Side-chain preferences of a minibinder against an Acinetobacter DUF1642 protein

A lone tryptophan lay among the glutamates and aspartates of a largely helical site on the target, a DUF1642 domain-containing protein from Acinetobacter. A 94-residue minibinder faced this site with its β-strands, and each variant was compared with its parent, the best design up to that point. All structures and binding effects reported here were computed, and none was measured.

Target sequence: MKKFKMIWMERVVDHEGDTLHHEEKSQIIEAENEDAACDQWEKENEHNEYQNGLNDVVEVIETPLFDKKIFLDMPDGLTYAVPVEVIARNRAEHYKNEFNDDLGESLREDTIPLFLDNDYEIKDWARNNMNWSDVKDKAITLKKKIDSDEYQEVWVNGEMKIT

Starting binder sequence: YQLVVIYRELSDGSIVTVTSLYHPDKARLIVRVHVRDLDGRSVEHRVLAPLAPGSRLVVRLPARDPDGELLGVAIVDNRVVDGRLVVRAEVEEA

Predicted complex (target, then binder):
């Protein structure tokens, strides 16, 4: 049995039935494969008049690899954290046709074994097969933590301009 | 699974990486070969559909420039001996 995260949108309506907005919903389904997970989701949601069909189905894979992040200091002065999962899923997607278009199989049988304890291969794939645009929406921006004494230091010694 | 990664340096400083990944429960072997030059740019030469153990592979290593000459040939010998993956990799430069 495998776990799948089913992702869809539902209409939120007022008391007159008019659409106010849409909300993203998700549900975990255990099934033998993606097709079975989709069939089960449709069965459980066939009477929900507010759902607009599945937007995405993502297999949930538990691995220590997916707890790792790539940290980058960017020219804007901020540090970004890119989840390794984004890199792994990108590589697995690239090779999934060798696994009957099963992304989970591509991850389990190819990418995850390679990337475990092999940081060089993670960075190599990221740098040479992906662009910043492929990861920027998944990157977490890390603010520099500034304690209160630093504010006072800038007030005392920092440059002030009056205009 | 069993993973072997072999790195070979070419005379121009490029690095050839051979990755052999063997799943004994499925009798599946995945072999990939790629070349990274000194500028950090990679020329991907891979391909290998899952293979039976004991396959010998000859992989062409094209240059980064599509009009350039071949960098060489990688010769990869994957064997399974008593359930263990044994990999030999040689590179013959052009």
């Amino acid at each position: 049995m495998k776990k799948f995260k089913m992702i869809w949108m539902e209409r939120v309506v007022d008391h007159e039935g008019d659409t106010l907005h849409h909300e993203e919903k998700s549900q975990i389904i255990e099934a033998e494969n993606e097709d079975a997970a989709c069939d089960q989701w449709e069965k459980e949601n066939e009477h929900n008049e507010y759902q607009n069909g599945l937007n995405d189905v993502v297999e949930v894979i538990e691995t220590p690899l997916f707890d790792k992040k790539i940290f980058l200091d960017m020219p804007d002065g901020l540090t970004y954290a890119v989840p390794v999962e984004v890199i792994a899923r990108n590589r697995a997607e690239h090779y999934k046709n060798e696994f009957n278009d099963d992304l989970g199989e591509s991850l389990r049988e190819d990418t995850i074994p390679l990337f475990l304890d092999n940081d060089y291969e993670i960075k190599d794939w990221a740098r040479n097969n992906m662009n910043w645009s492929d990861v920027k929406d998944k990157a977490i921006t890390l603010k520099k933590k500034i304690d209160s004494d630093e504010y006072q230091e800038v007030w005392v010694n920092g440059e002030m301009k009056i205009t | 699974y069993q993973l072997v990664v072999i790195y070979r340096e070419l005379s121009d400083g490029s690095i050839v990486t051979v990755t052999s990944l063997y799943h004994p429960d499925k009798a599946r072997l995945i072999v990939r070969v790629h070349v990274r030059d000194l500028d950090g740019r990679s020329v991907e030469h891979r391909v290998l559909a899952p293979l039976a153990p004991g396959s010998r592979l000859v992989v062409r290593l094209p240059a980064r420039d599509p009009d350039g000459e071949l960098l060489g040939v990688a010769i990869v010998d994957n064997r399974v001996v008593d359930g263990r993956l044994v990999v030999r990799a040689e590179v013959e430069e052009a």

In the Glu44→Arg variant, the binder's predicted hold on the target was far weaker. Glu44, on the binder's fourth strand, had only grazed target Tyr95 and Trp125, yet the variant could not be placed reliably. Such slight contacts did not explain the cost of reversing the charge.

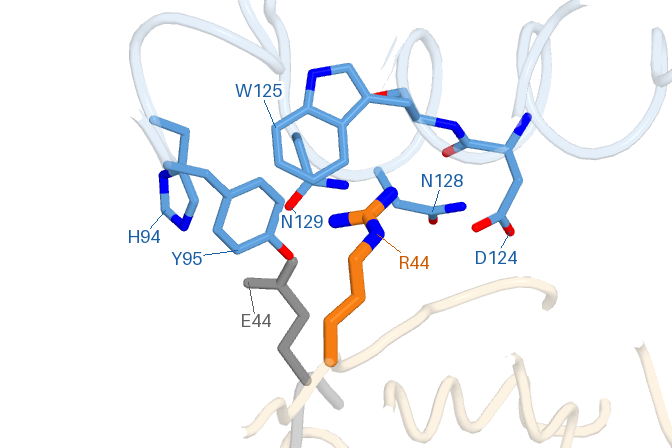
Glu44→Arg is overlaid on the parent's pose, with the old side chain gray, the new one orange and target residues, including Tyr95 and Trp125, blue. Dashes in these pictures mark polar contacts in a single prediction; the text counts only contacts that most of the models share.

With His23→Gln/Lys26→Met/Arg46→His, the binder was predicted to bind far worse. Its His23 had hydrogen-bonded to target Glu109, its Lys26 had formed a salt bridge with the same glutamate, and its Arg46 had rested on target Tyr95. No dependable complex emerged, and no single mutation could be blamed.

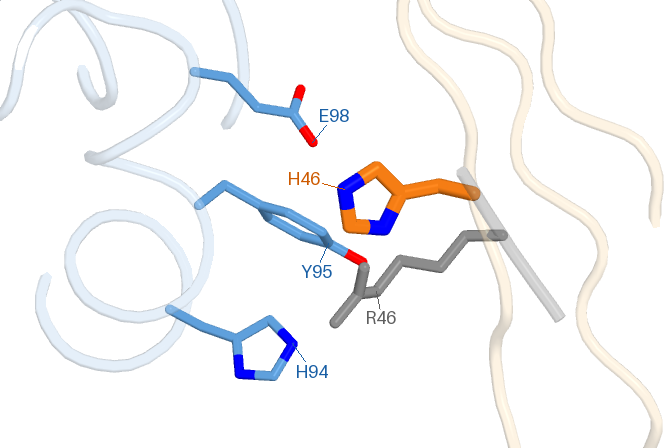
Arg46→His is overlaid on the parent's pose beside target His94, Tyr95 and Glu98.

Versus the parent, Lys26→Tyr bound far better in the predictions and was carried forward. This loop position lost its salt bridge to target Glu109 but still lay against it. Binder Arg28 traded a salt bridge with target Glu105 for packing on Glu109, while binder Ile30 left target Phe99. Farther away, binder Arg36 met target Tyr120 and binder Ser42 hydrogen-bonded to target Asn128, so the gain may have reflected a broader reseating.

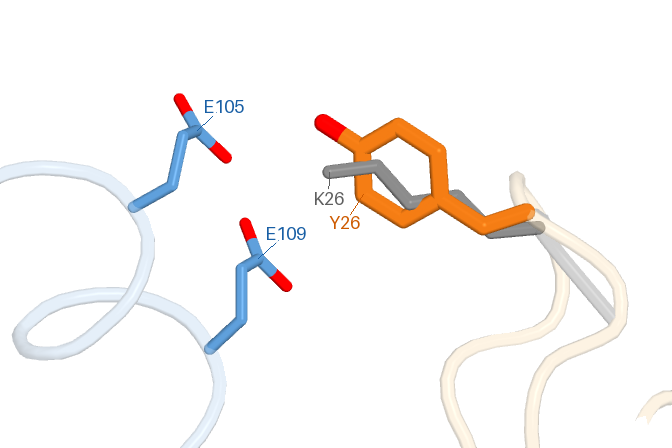
Lys26→Tyr is shown with target Glu105 and Glu109.

Val5→Ser/Tyr26→Lys/His34→Asn raised predicted binding, and this variant became the parent. The restored lysine formed salt bridges with target Glu105 and Glu109. On the binder's first strand, Ser5 brushed target Asp117 where valine had made no steady contact, and Leu3 settled against target Pro113 and Asp117. On its third, Asn34 only skimmed target Asp124, to which histidine had hydrogen-bonded. The contributions could not be separated, but the tyrosine was evidently dispensable in this setting.

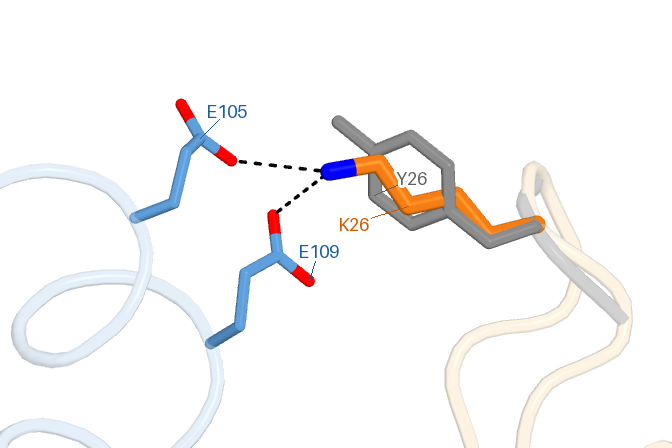
Tyr26→Lys is shown with target Glu105 and Glu109.

For the binder carrying Ser5→Asp, modelled association was strongly disfavored relative to the parent. A small neutral side chain near target Asp117 had become a carboxylate, and repulsion between the like charges was the likely cause.

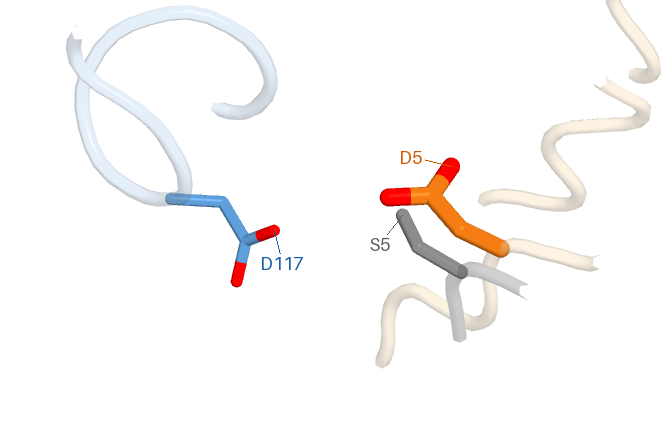
Ser5→Asp is shown with target Asp117.

His23→Ile/Arg28→Phe/Arg36→Thr was expected to compromise binding severely. In the parent, His23 hydrogen-bonded to target Glu109, while Arg28 and Arg36 paired with target Glu109 and Asp124 and lay against Phe99 and Tyr120, respectively. The uncharged replacements could not form those salt bridges, nor could isoleucine supply the hydrogen bonds, which together may explain why no reliable arrangement was found.

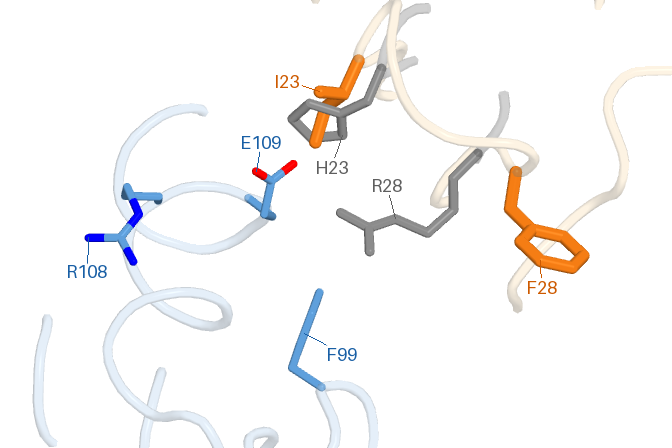
His23→Ile/Arg28→Phe is overlaid on the parent's pose beside target Phe99, Arg108 and Glu109.

In the Arg41→Lys variant, the predicted hold was essentially unchanged, and the parent was kept. Either side chain at this fourth-strand position made only glancing contact with target Asn128, consistent with a peripheral role.

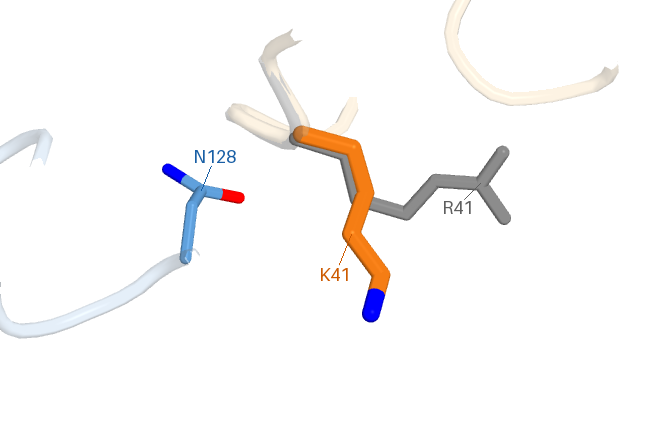
Arg41→Lys is shown with target Asn128.

With Tyr1→Val/Leu3→Arg/Leu48→Glu, the binder was predicted to bind far worse and had no well-defined placement. Its Tyr1 and Leu3 had covered target Pro113, with Leu3 also reaching target Asp117, and its Leu48 had lain against target Glu98 and Phe99. Putting charges in place of both leucines plausibly disrupted this packing.

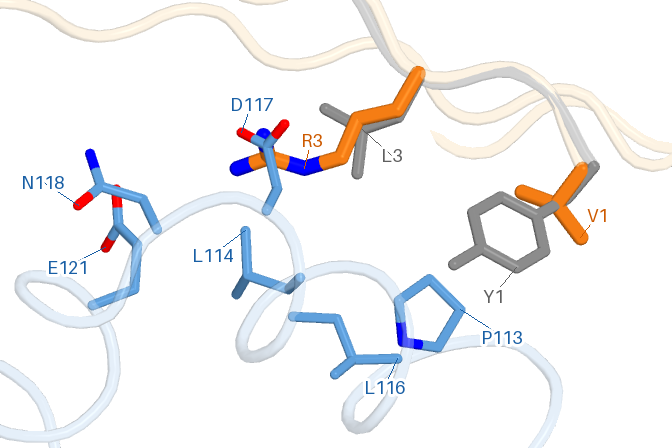
Tyr1→Val/Leu3→Arg is overlaid on the parent's pose near target Pro113, Leu114 and Asp117.

Versus the parent, Arg32→Met bound worse in the model. The third-strand arginine, although close to the positive charge of target Arg91, had touched Leu114 and formed a salt bridge with Glu121. Methionine only brushed target Arg91, Asp110 and Leu114, and among other shifts binder Glu44 lost its packing against target Trp125. The lost contacts apparently outweighed any relief from repulsion.

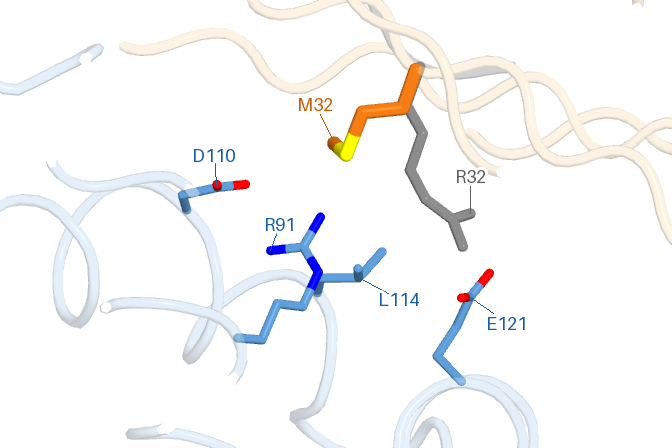
Arg32→Met is shown with target Arg91, Asp110, Leu114 and Glu121.

Leu48→Glu alone sent predicted binding sharply down. No trustworthy complex was obtained, but the fourth-strand leucine had rested on target Glu98 and Phe99. A carboxylate there would probably repel the former and offer a poor surface to the latter's aromatic ring.

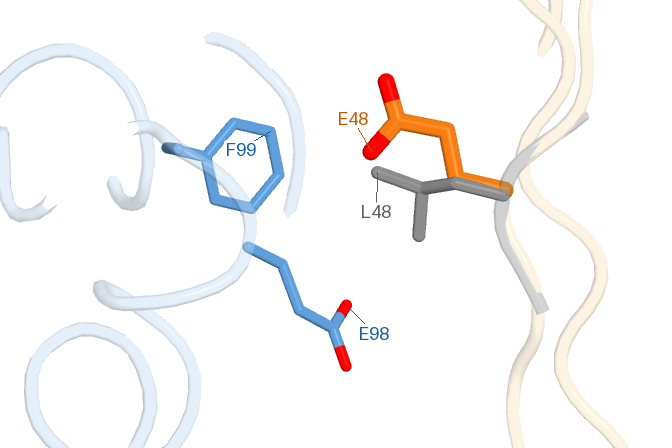
Leu48→Glu is overlaid on the parent's pose beside target Glu98 and Phe99.

For the binder carrying Arg32→Phe, computed association was strongly disfavored. The ring lay against target Asp110, giving up the arginine's contacts with target Leu114 and Glu121, and binder Leu3 left target Pro113 and Asp117. Binder Glu44 now sat near target Glu121, suggesting repulsion with no arginine to offset it.

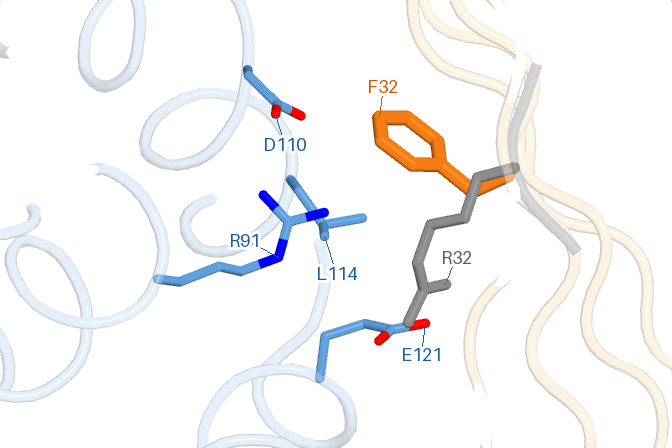
Arg32→Phe is shown with target Arg91, Asp110, Leu114 and Glu121.

Tyr1→Trp/Arg32→Tyr/Leu48→Asn was expected to impair binding greatly. Binder Trp1 reached target Leu116 as well as Pro113, and binder Tyr32 hydrogen-bonded to target Asp110 while touching Leu114. However, the salt bridge to target Glu121 was gone, binder Glu44 again lay near that acid, and binder Asn48 only grazed target Glu98. The new contacts seemingly could not make up for these changes.

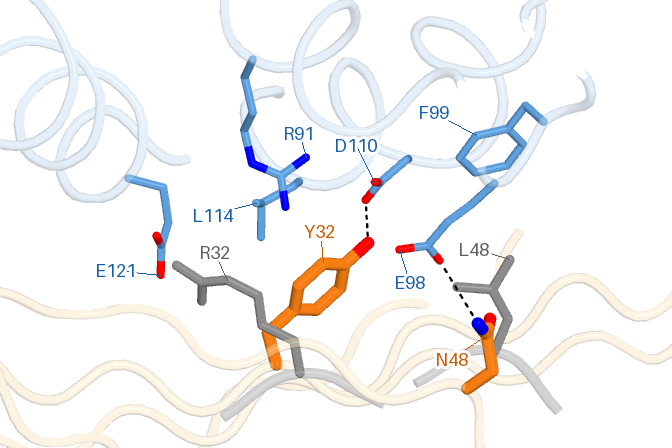
Arg32→Tyr/Leu48→Asn is shown with target Glu98, Phe99, Asp110, Leu114 and Glu121.

In the Arg28→Met/Arg46→Val/Leu48→Met variant, the predicted hold was about the same, and the parent was retained. Binder Met28 and Val46 still lay against target Glu109 and Tyr95, respectively, though the arginines' salt bridges to target Glu109, Glu98 and Asp110 were lost. New backbone hydrogen bonds, linking binder Met48 to target Glu98 and binder Glu44 to target Tyr95, may have compensated.

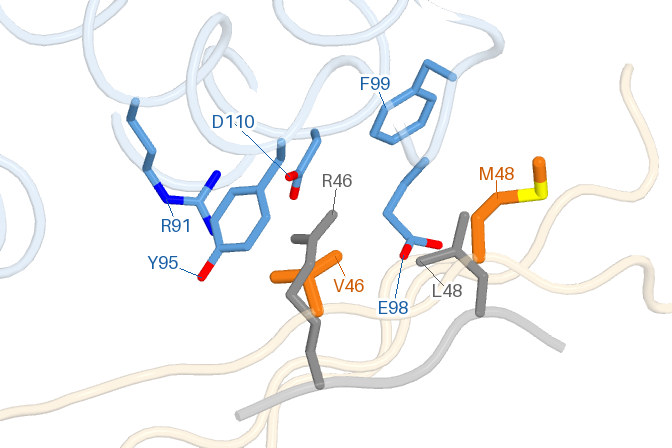
Arg46→Val/Leu48→Met is shown with target Tyr95, Glu98, Phe99 and Asp110.

With Leu3→Gln/Arg32→Leu/Glu44→Arg, the binder was predicted to bind far worse, and its position became uncertain. In this parent, Glu44 paired with target Arg91, hydrogen-bonded to Tyr95 and lay against Trp125, so an arginine would probably have faced a like charge. The variant also removed the leucine resting on target Pro113 and the salt bridge to target Glu121, leaving each mutation's share unresolved.

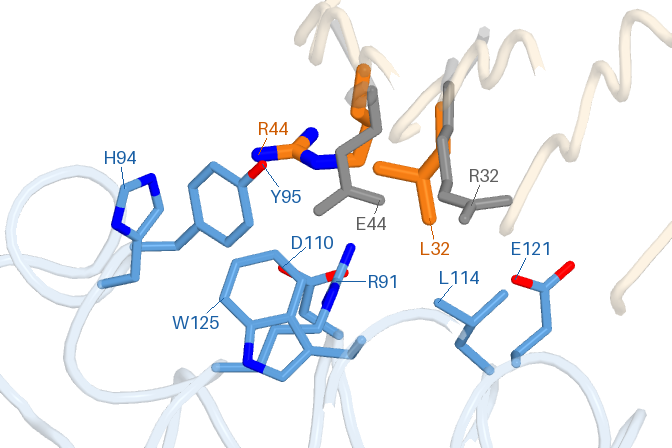
Arg32→Leu/Glu44→Arg is overlaid on the parent's pose near target Arg91, Tyr95, Glu121 and Trp125.

Tyr7→Phe/Arg46→Lys/Leu48→Lys lowered predicted binding. Binder position 7 lost a faint contact with target Asn118, while binder Lys46 preserved the salt bridges to target Glu98 and Asp110. Binder Lys48 hydrogen-bonded to the backbone of target Glu98, but neither it nor binder Arg28 now covered target Phe99, a possible source of the decline.

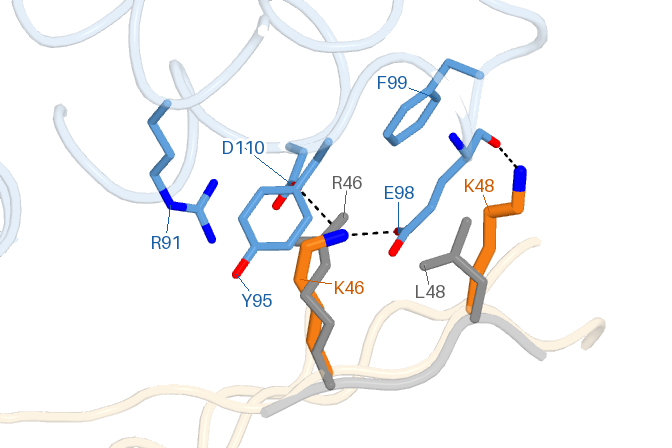
Arg46→Lys/Leu48→Lys is shown with target Tyr95, Glu98, Phe99 and Asp110.

For the binder carrying Val86→Thr, modelled association was on par with the parent, which was kept. Neither residue on this seventh strand engaged the target steadily. The salt bridge between binder Arg36 and target Asp124 disappeared without evident cost.

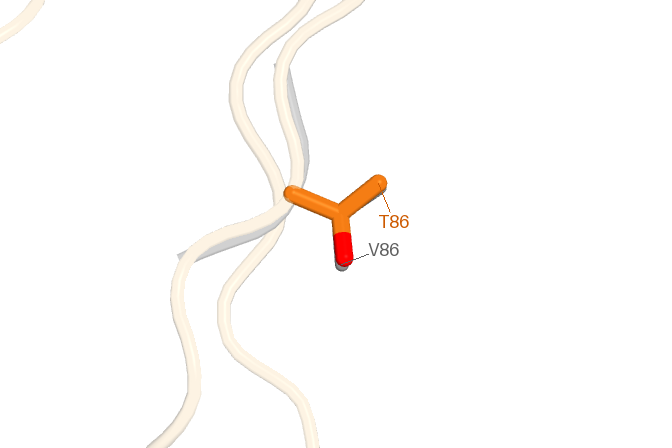
Val86→Thr is shown with no target residue near enough to draw.

Leu21→Glu/Arg36→Tyr/Arg46→Val was expected to weaken binding greatly, and no reliable complex formed in the model. Leu21, on the binder's second strand, had lain against target Asp110 and Pro113, where a carboxylate would probably be unwelcome, and both arginines had paired with target acids. Since Val46 had been tolerated in other company, suspicion fell on the other mutations or on the combination.

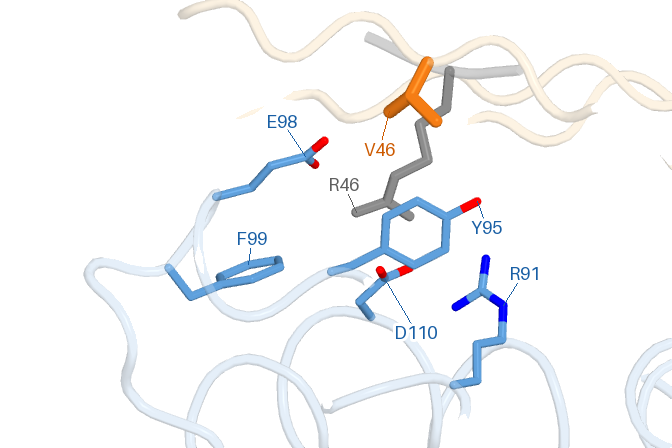
Arg46→Val is overlaid on the parent's pose near target Tyr95, Glu98 and Asp110.

The best design overall was the Val5→Ser/Tyr26→Lys/His34→Asn variant. It differed from the start only by Val5→Ser/His34→Asn, yet was predicted to bind far better.

Final binder sequence: YQLVSIYRELSDGSIVTVTSLYHPDKARLIVRVNVRDLDGRSVEHRVLAPLAPGSRLVVRLPARDPDGELLGVAIVDNRVVDGRLVVRAEVEEA

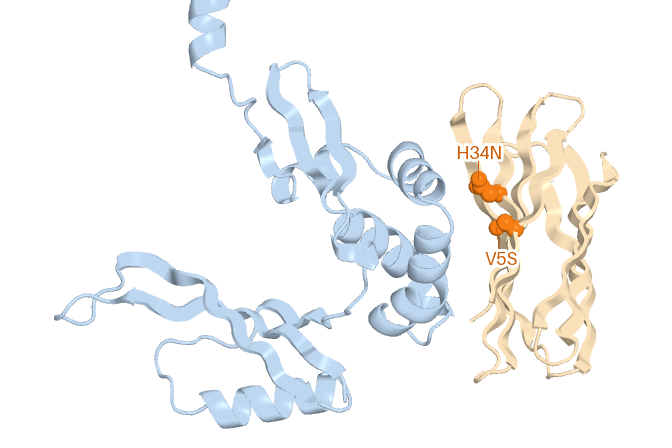
The final complex is shown with the target pale blue, the binder pale orange and the side chains changed by Val5→Ser/His34→Asn as orange spheres.

The predictions favored a binder that met this acidic site with basic and polar side chains while covering its exposed nonpolar patches. The clearest preferences were for binder Arg32, facing target Glu121, over methionine or an aromatic ring; Glu44, beside target Arg91, Tyr95 and Trp125, over arginine; and a nonpolar residue at binder position 48, near target Phe99. Binder Ser5 and Asn34 were favored as a pair. Binder Tyr1, Leu3 and Leu21 around target Pro113, His23 at target Glu109, and Arg36 at target Tyr120 and Asp124 also appeared worth keeping, although they were changed only in combinations.

Binder position 26 accommodated lysine or tyrosine, and positions 28 and 46 accepted methionine and valine alongside Met48, so not every salt bridge seemed necessary. The predictions argued against placing new carboxylates beside the target's own, at binder positions 5 and 48 and probably 21.